Tuning a minibinder against Rickettsia canadensis MraZ

The target is the transcriptional regulator MraZ from Rickettsia canadensis, and the binder is a helical miniprotein of 67 residues.

Target sequence: MNVFLSKYVNGVDKKSRVSVPANYRAVLGQELFNGVIAYPSIRNKCIEACGISHIEKLRQMIETLDPYSEERDAFETIIFGEALQLSFDSEGRVMLPQSLMQHAGIEEQACFVGKGVIFEIWQPQNFEKYLNSAQKIAYEKRLTLRNAN

Starting binder: GQEEINELAKEVFKAAQSGDLDRAERIIEDNKSKFTENQLEQAYLALNAFTKLHEAREAREEEEEEQ

Co-folded model of the target and the binder:
Amino acid sequence: MNVFLSKYVNGVDKKSRVSVPANYRAVLGQELFNGVIAYPSIRNKCIEACGISHIEKLRQMIETLDPYSEERDAFETIIFGEALQLSFDSEGRVMLPQSLMQHAGIEEQACFVGKGVIFEIWQPQNFEKYLNSAQKIAYEKRLTLRNAN
Amino acid sequence: GQEEINELAKEVFKAAQSGDLDRAERIIEDNKSKFTENQLEQAYLALNAFTKLHEAREAREEEEEEQ
Repeated sequence: MNVFLSKYVNGVDKKSRVSVPANYRAVLGQELFNGVIAYPSIRNKCIEACGISHIEKLRQMIETLDPYSEERDAFETIIFGEALQLSFDSEGRVMLPQSLMQHAGIEEQACFVGKGVIFEIWQPQNFEKYLNSAQKIAYEKRLTLRNAN
Repeated sequence: GQEEINELAKEVFKAAQSGDLDRAERIIEDNKSKFTENQLEQAYLALNAFTKLHEAREAREEEEEEQ
């Protein structure tokens, strides 16, 4: 089972190159394309990425959305217009296009977050804010459930 | 080698993404012998996924224009 797990933080050099974690490259080791498919996340200020073999899974996710929703239109627009093929160099790095860096707010460091079928690339402080917010919401929902009438 | 396979994969993806599905298929078919069985399976899977995406988008656009 090939899944992306764990969090890693790597530096982004002046040519916008960043090492993809070795464990993630191992997940991608049997992919047709030696690299990643990357696109801006609809829901968060981060980059989402996967192997080319996962495009069908993305299609299945799109198919679960209301055919006339703005969310489905946005996701289809991202797949048709924004998704980019980022090749690994000989050292396992990818060059992040400026459009993806601007979307995620990435400058000098990138945080890689495994999500199973895909992984995400975040500006590290933005991920910490997201994680803190998610933990706070989960705690508050637990308190709400205890107090429900 | 693998660099050639990477360039072919990029061409297939780009063609399929843009909706030039006949060209994407021709690239795969014309280079079939250069792919392993697993690589070929992945190429057709990606092509079929884009085909279904384009067909679904076109069907919705037709229905929206009729409203």

The site on MraZ includes a loop from Gln30 to Asn34, strand residues Ile37 and Gln85, and a helical surface bearing Ile52, Ile55, Glu56, Arg59, Ile79 and Phe80. Pro67 and Tyr68 lie in another loop. The binder meets this site mainly with helices 1 and 3.

All structures and binding effects described here are computed, not measured. Each variant mutates one binder residue and is compared with the baseline, the best design up to that point.

1. What does Glu11Gln, which removes a negative charge from helix 1, do to the interface? Result: the mutation is predicted to be tolerated, and the baseline stays as it is. Neither side chain keeps a steady contact with MraZ, so the charge probably has little to act on.

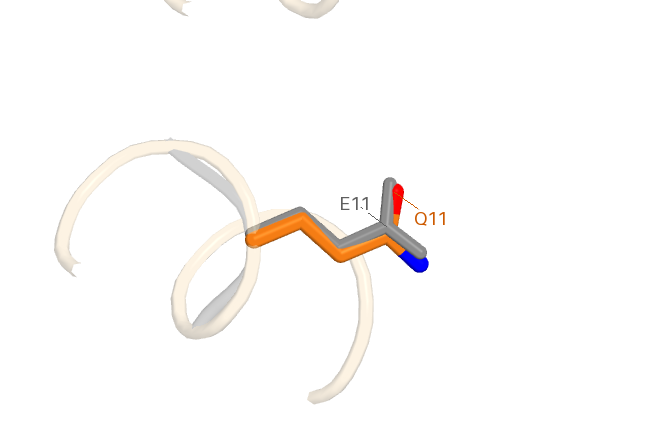
Glu11Gln has no target residue near enough to draw; in the close-ups, the old side chain is gray, the new one orange and target residues blue. Only one of the repeated predictions is pictured each time, with dashes for its possible hydrogen bonds; some don't hold up in repeat predictions, and the text doesn't count them.

2. How does Lys52Ile in helix 3 fare? Result: it scores far below the baseline and is dropped. The binder's Lys52 packs against the target's Arg59 despite their like charges. Removing that repulsion might seem helpful, yet the variant cannot be placed reliably on MraZ. A long, flexible side chain may suit this spot better than a branched hydrophobic one.

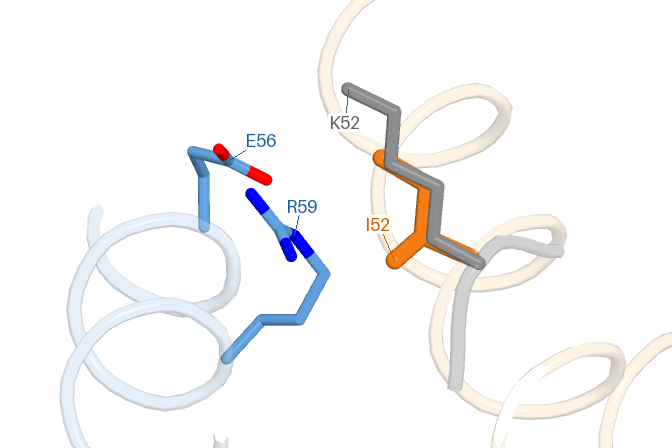
Lys52Ile, overlaid on the baseline pose, with the target's Glu56 and Arg59.

3. What follows from Glu64Ala, near the end of helix 3? Result: the modelled interface holds level, and Glu64 is retained. Glutamate rests against the target's Tyr68, whereas alanine makes no lasting contact. That peripheral packing appears to contribute little.

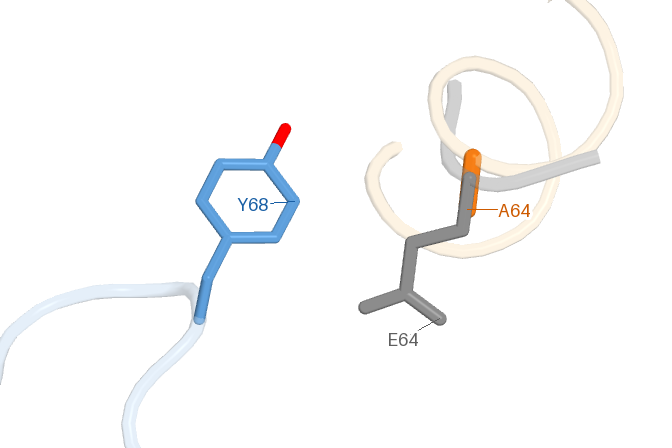
Glu64Ala beside the target's Tyr68.

4. What is the effect of Ala49Met, a larger side chain in helix 3? Result: the modelled interface deteriorates, so alanine stays. Methionine touches the same target residues, Ile55, Glu56 and Arg59. Elsewhere, however, the binder's Phe13 and Phe50 lose contact with Ile55, and its Arg60 loses a hydrogen bond to the target's Pro67 backbone. The added bulk probably holds neighbouring side chains away from their partners.

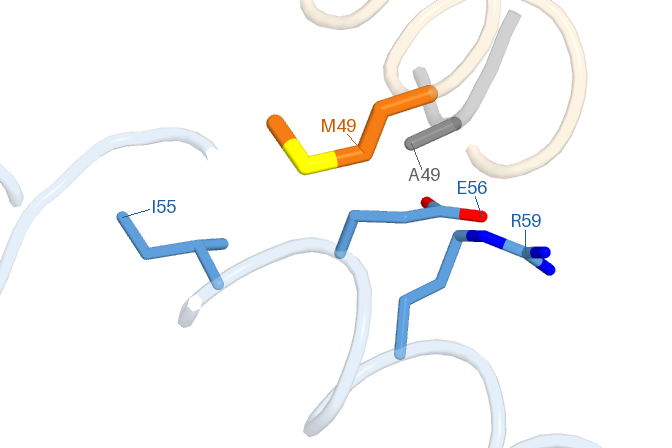
Ala49Met with the target's Ile55, Glu56 and Arg59.

5. How does the design respond to Phe13Lys in helix 1? Result: the mutation is predicted to be severely damaging and is discarded. Phe13 lies against the target's Ile37, Ile52, Ile55 and Gln85, a largely hydrophobic patch. With lysine, no dependable binding arrangement emerges, plausibly because a charged group replaces the ring in surroundings that offer it little compensation.

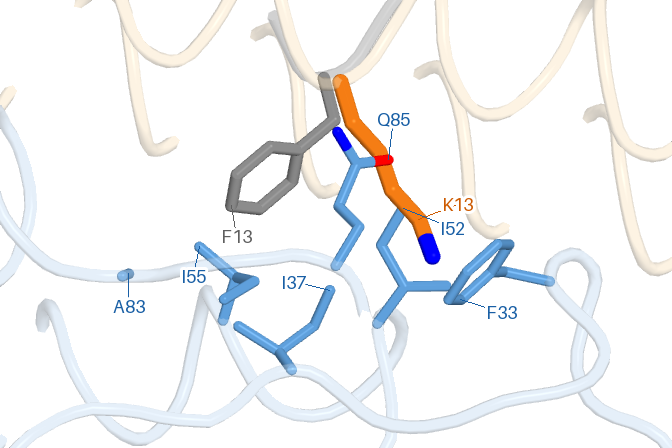
Phe13Lys, superimposed on the baseline pose, among the target's Phe33, Ile37, Ile52, Ile55, Ala83 and Gln85.

6. What happens with Phe50Gly in helix 3? Result: the modelled interface deteriorates sharply, and Phe50 remains. Its ring covers the target's Ile55, Ile79 and Phe80, while the glycine variant has no well-defined position on MraZ. Glycine removes the hydrophobic side chain and tends to destabilize helices, and either effect could contribute.

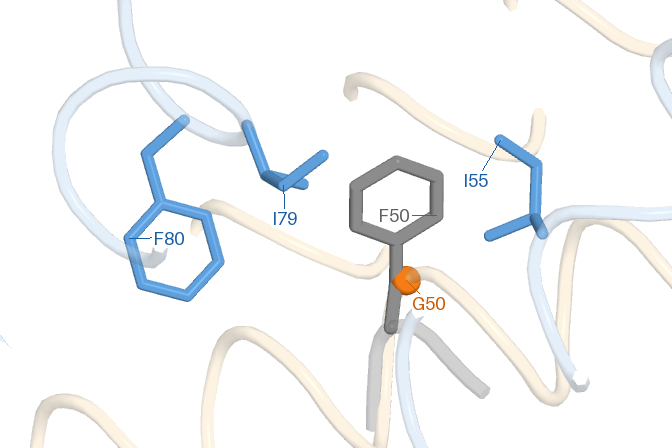
Phe50Gly, set on the baseline pose, with the target's Ile55, Ile79 and Phe80.

7. Where does Ile5Trp, early in helix 1, leave the design? Result: it scores well below the baseline and goes no further. Ile5 only grazes the target's Leu32. Tryptophan could offer more surface for packing, but the predicted complex becomes uncertain. The large ring may crowd the target loop or the binder's own fold.

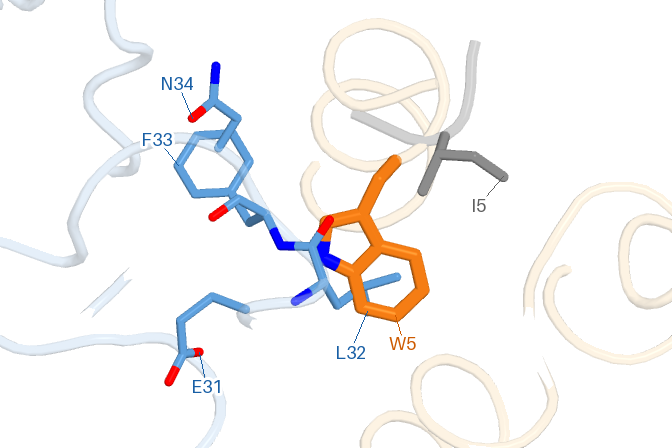
Ile5Trp, overlaid on the baseline pose, beside the target's Glu31, Leu32, Phe33 and Asn34.

8. What comes of Gln39Thr in helix 3? Result: it is predicted to be highly damaging, so Gln39 is kept. Glutamine packs against the target's Leu32, and with threonine the binder's placement is unresolved. Threonine is shorter, branched near the backbone and less suited to helices, though the lone contact with Leu32 does not clearly explain so large an effect.

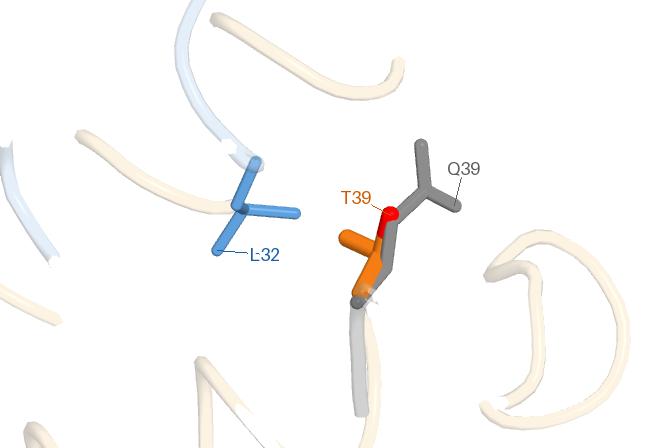
Gln39Thr, placed on the baseline pose, next to the target's Leu32.

9. What does Gln17Tyr in helix 1 bring? Result: the variant falls far below the baseline and is set aside. Gln17 hydrogen-bonds to the backbone of the target's Ile79 and Ala83 and leans on Phe80. The tyrosine variant yields no trustworthy pose. A glutamine amide can donate hydrogen bonds to neighbouring backbone carbonyls in a geometry that a rigid phenol is unlikely to copy.

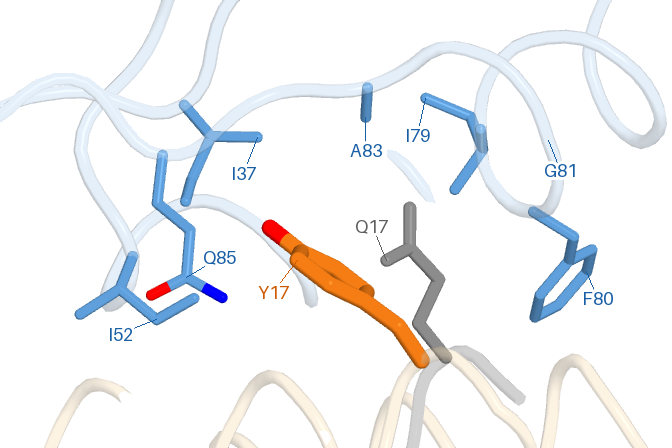
Gln17Tyr with target residues including Ile79, Phe80, Ala83 and Gln85.

10. How does Ala46Leu, a larger side chain in helix 3, compare? Result: the modelled interface improves greatly, and this variant becomes the baseline. Alanine hardly reaches the target's Ile52, whereas leucine packs against both Ile52 and Ile55, probably filling spare room on the hydrophobic patch. The gain comes despite lost packing between the binder's Gln42, Ala49 and Phe50 and the target's Ser53, Ile55 and Phe80, respectively.

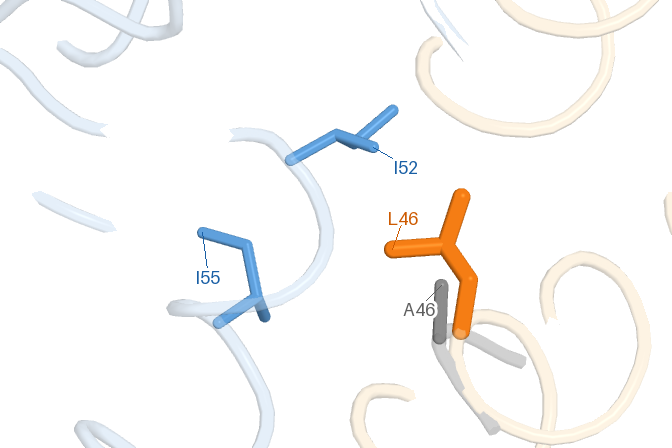
Ala46Leu with the target's Ile52 and Ile55.

11. With Leu46 in place, what does Gln42Phe do in helix 3? Result: the mutation is predicted to be very damaging and is not adopted. Gln42 hydrogen-bonds to the backbone of the target's Gln30 and Leu32 while packing on Glu31 and Leu32. With phenylalanine, the docking is no longer dependable. Its ring cannot supply those hydrogen bonds and may also be too bulky.

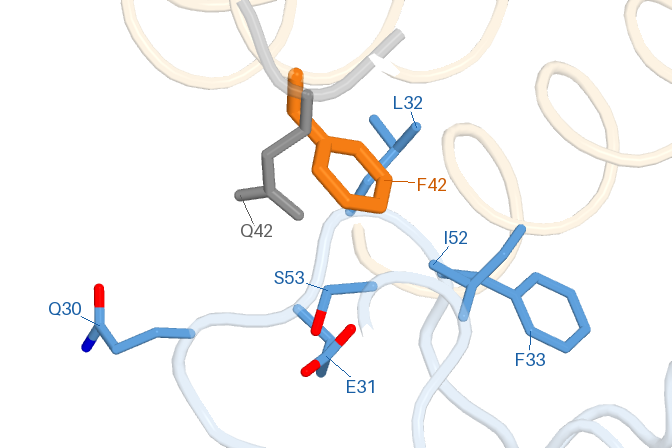
Gln42Phe, overlaid on the baseline pose, with target residues including Gln30, Glu31, Leu32 and Phe33.

12. What difference does Ile5Val make in helix 1? Result: it scores about level with the baseline, which keeps Ile5. Valine, like isoleucine, just brushes the target's Leu32. Together with the tryptophan variant, this suggests that the position accepts slight trimming but has little room for a large ring.

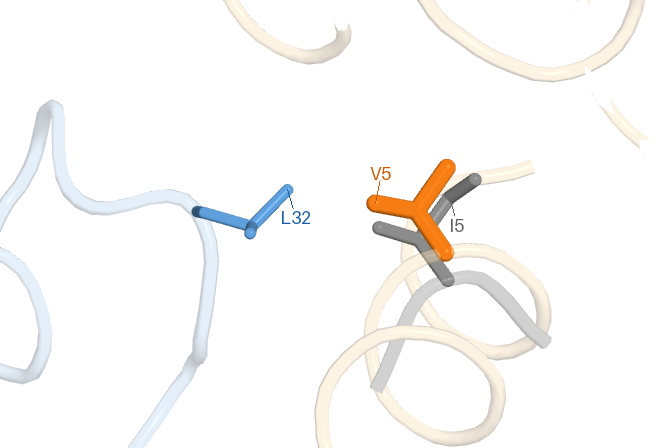
Ile5Val near the target's Leu32.

13. How does Glu64Ser in helix 3 turn out? Result: it is predicted to be tolerated, without displacing the baseline. Packing on the target's Tyr68 dwindles to a glancing touch, while the binder's Phe50 regains contact with the target's Phe80. As with alanine, the glutamate side chain seems dispensable.

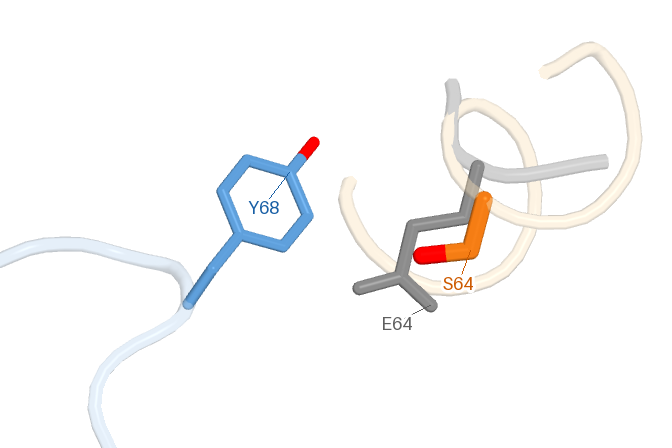
Glu64Ser beside the target's Tyr68.

14. What is the outcome of Arg57Gln in helix 3? Result: the modelled interface deteriorates markedly, and Arg57 stays. Both side chains pack on the target's Phe80. The binder's Phe50 gains contact with Phe80 but loses Ile55, and its Arg60 stops packing on the target's Pro67 and Tyr68. Arginine's length or its ability to form a cation–π interaction may help seat the helix, although the contacts do not establish this.

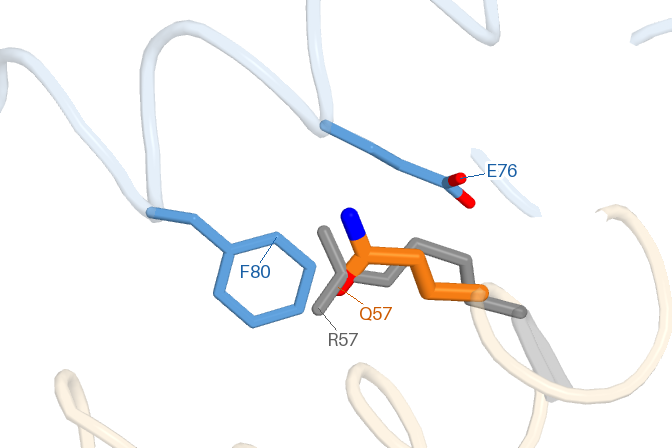
Arg57Gln with the target's Glu76 and Phe80.

15. What changes with Lys10Met in helix 1? Result: it is predicted to be advantageous, and the new baseline carries both Met10 and Leu46. Methionine preserves lysine's packing on the target's Phe33 and Gln85 and its backbone hydrogen bond to Gln85. The binder's Gln2 loses a hydrogen bond to the target's Leu32 backbone. With no new partners to explain the gain, one possibility is that an uncharged chain sits more comfortably against Phe33.

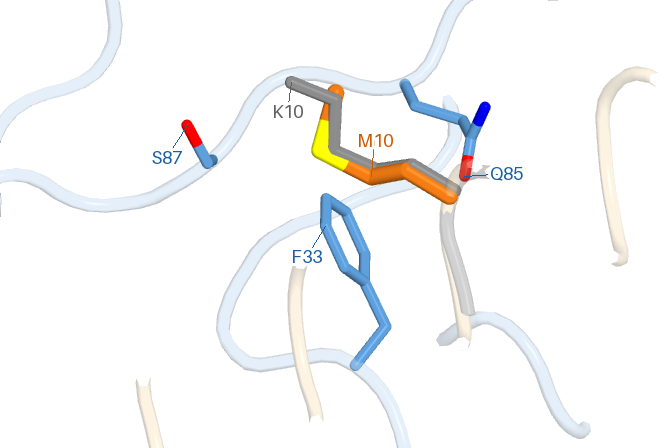
Lys10Met with the target's Phe33, Gln85 and Ser87.

16. How does Gln42Arg perform in helix 3? Result: it scores below the baseline and is passed over. Arginine keeps a hydrogen bond to the target's Gln30 backbone and packs on that residue, but gives up the bond to Leu32 and the packing on Glu31 and Leu32. The longer side chain seems to reproduce only part of glutamine's hold on the loop.

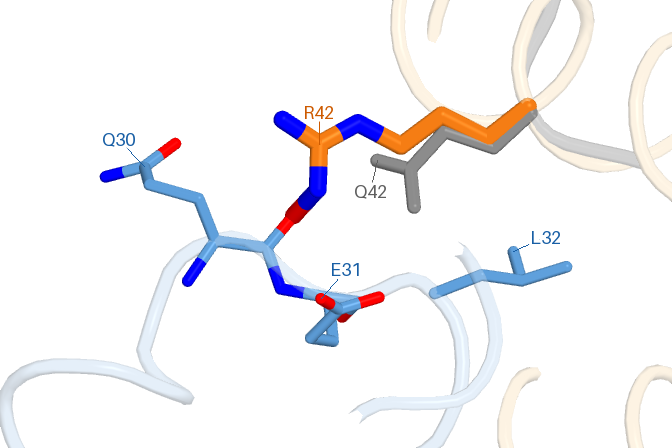
Gln42Arg with the target's Gln30, Glu31 and Leu32.

17. What does Gln42Gly do at the same position? Result: the modelled interface deteriorates steeply, so glutamine is retained. Glycine has no persistent contact with MraZ, forfeiting both hydrogen bonding and packing at the loop. Phenylalanine and glycine both fare very poorly and arginine less so, which suggests that a polar side chain of the appropriate length matters here.

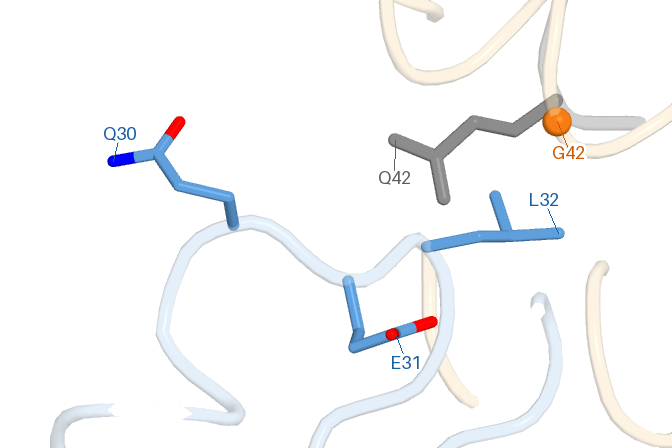
Gln42Gly with the target's Gln30, Glu31 and Leu32.

The best design overall combines Ala46Leu and Lys10Met. It scores far above the starting binder, and its interface is predicted with confidence.

Final binder: GQEEINELAMEVFKAAQSGDLDRAERIIEDNKSKFTENQLEQAYLLLNAFTKLHEAREAREEEEEEQ

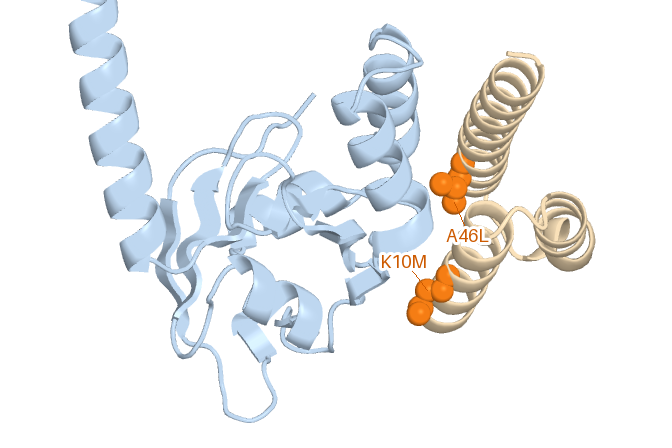
The whole final complex, with MraZ in pale blue, the binder in pale orange and the mutated side chains, Met10 and Leu46, as orange spheres.

What does MraZ want from a binder? The predictions favor close hydrophobic coverage of the target's Ile37, Ile52, Ile55 and Ile79, supplied by the binder's Phe13, Leu46 and Phe50. They also favor methionine over lysine at binder position 10, against the target's Phe33. Added size helps selectively: leucine suits position 46, but position 49 does better with alanine than methionine, and position 5 with isoleucine or valine than tryptophan.

Around that patch, the predictions favor glutamines at binder positions 17 and 42, whose amides bond to the target backbone, and at 39, against the target's Leu32. They also prefer the binder's Lys52 beside the target's Arg59, and its Arg57 on the target's Phe80, to the replacements tried. Binder positions 11 and 64 appear permissive. The changes to avoid are putting a charge on the hydrophobic patch, stripping side chains that cover it, crowding close contacts and trading the backbone-binding glutamines for aromatic rings.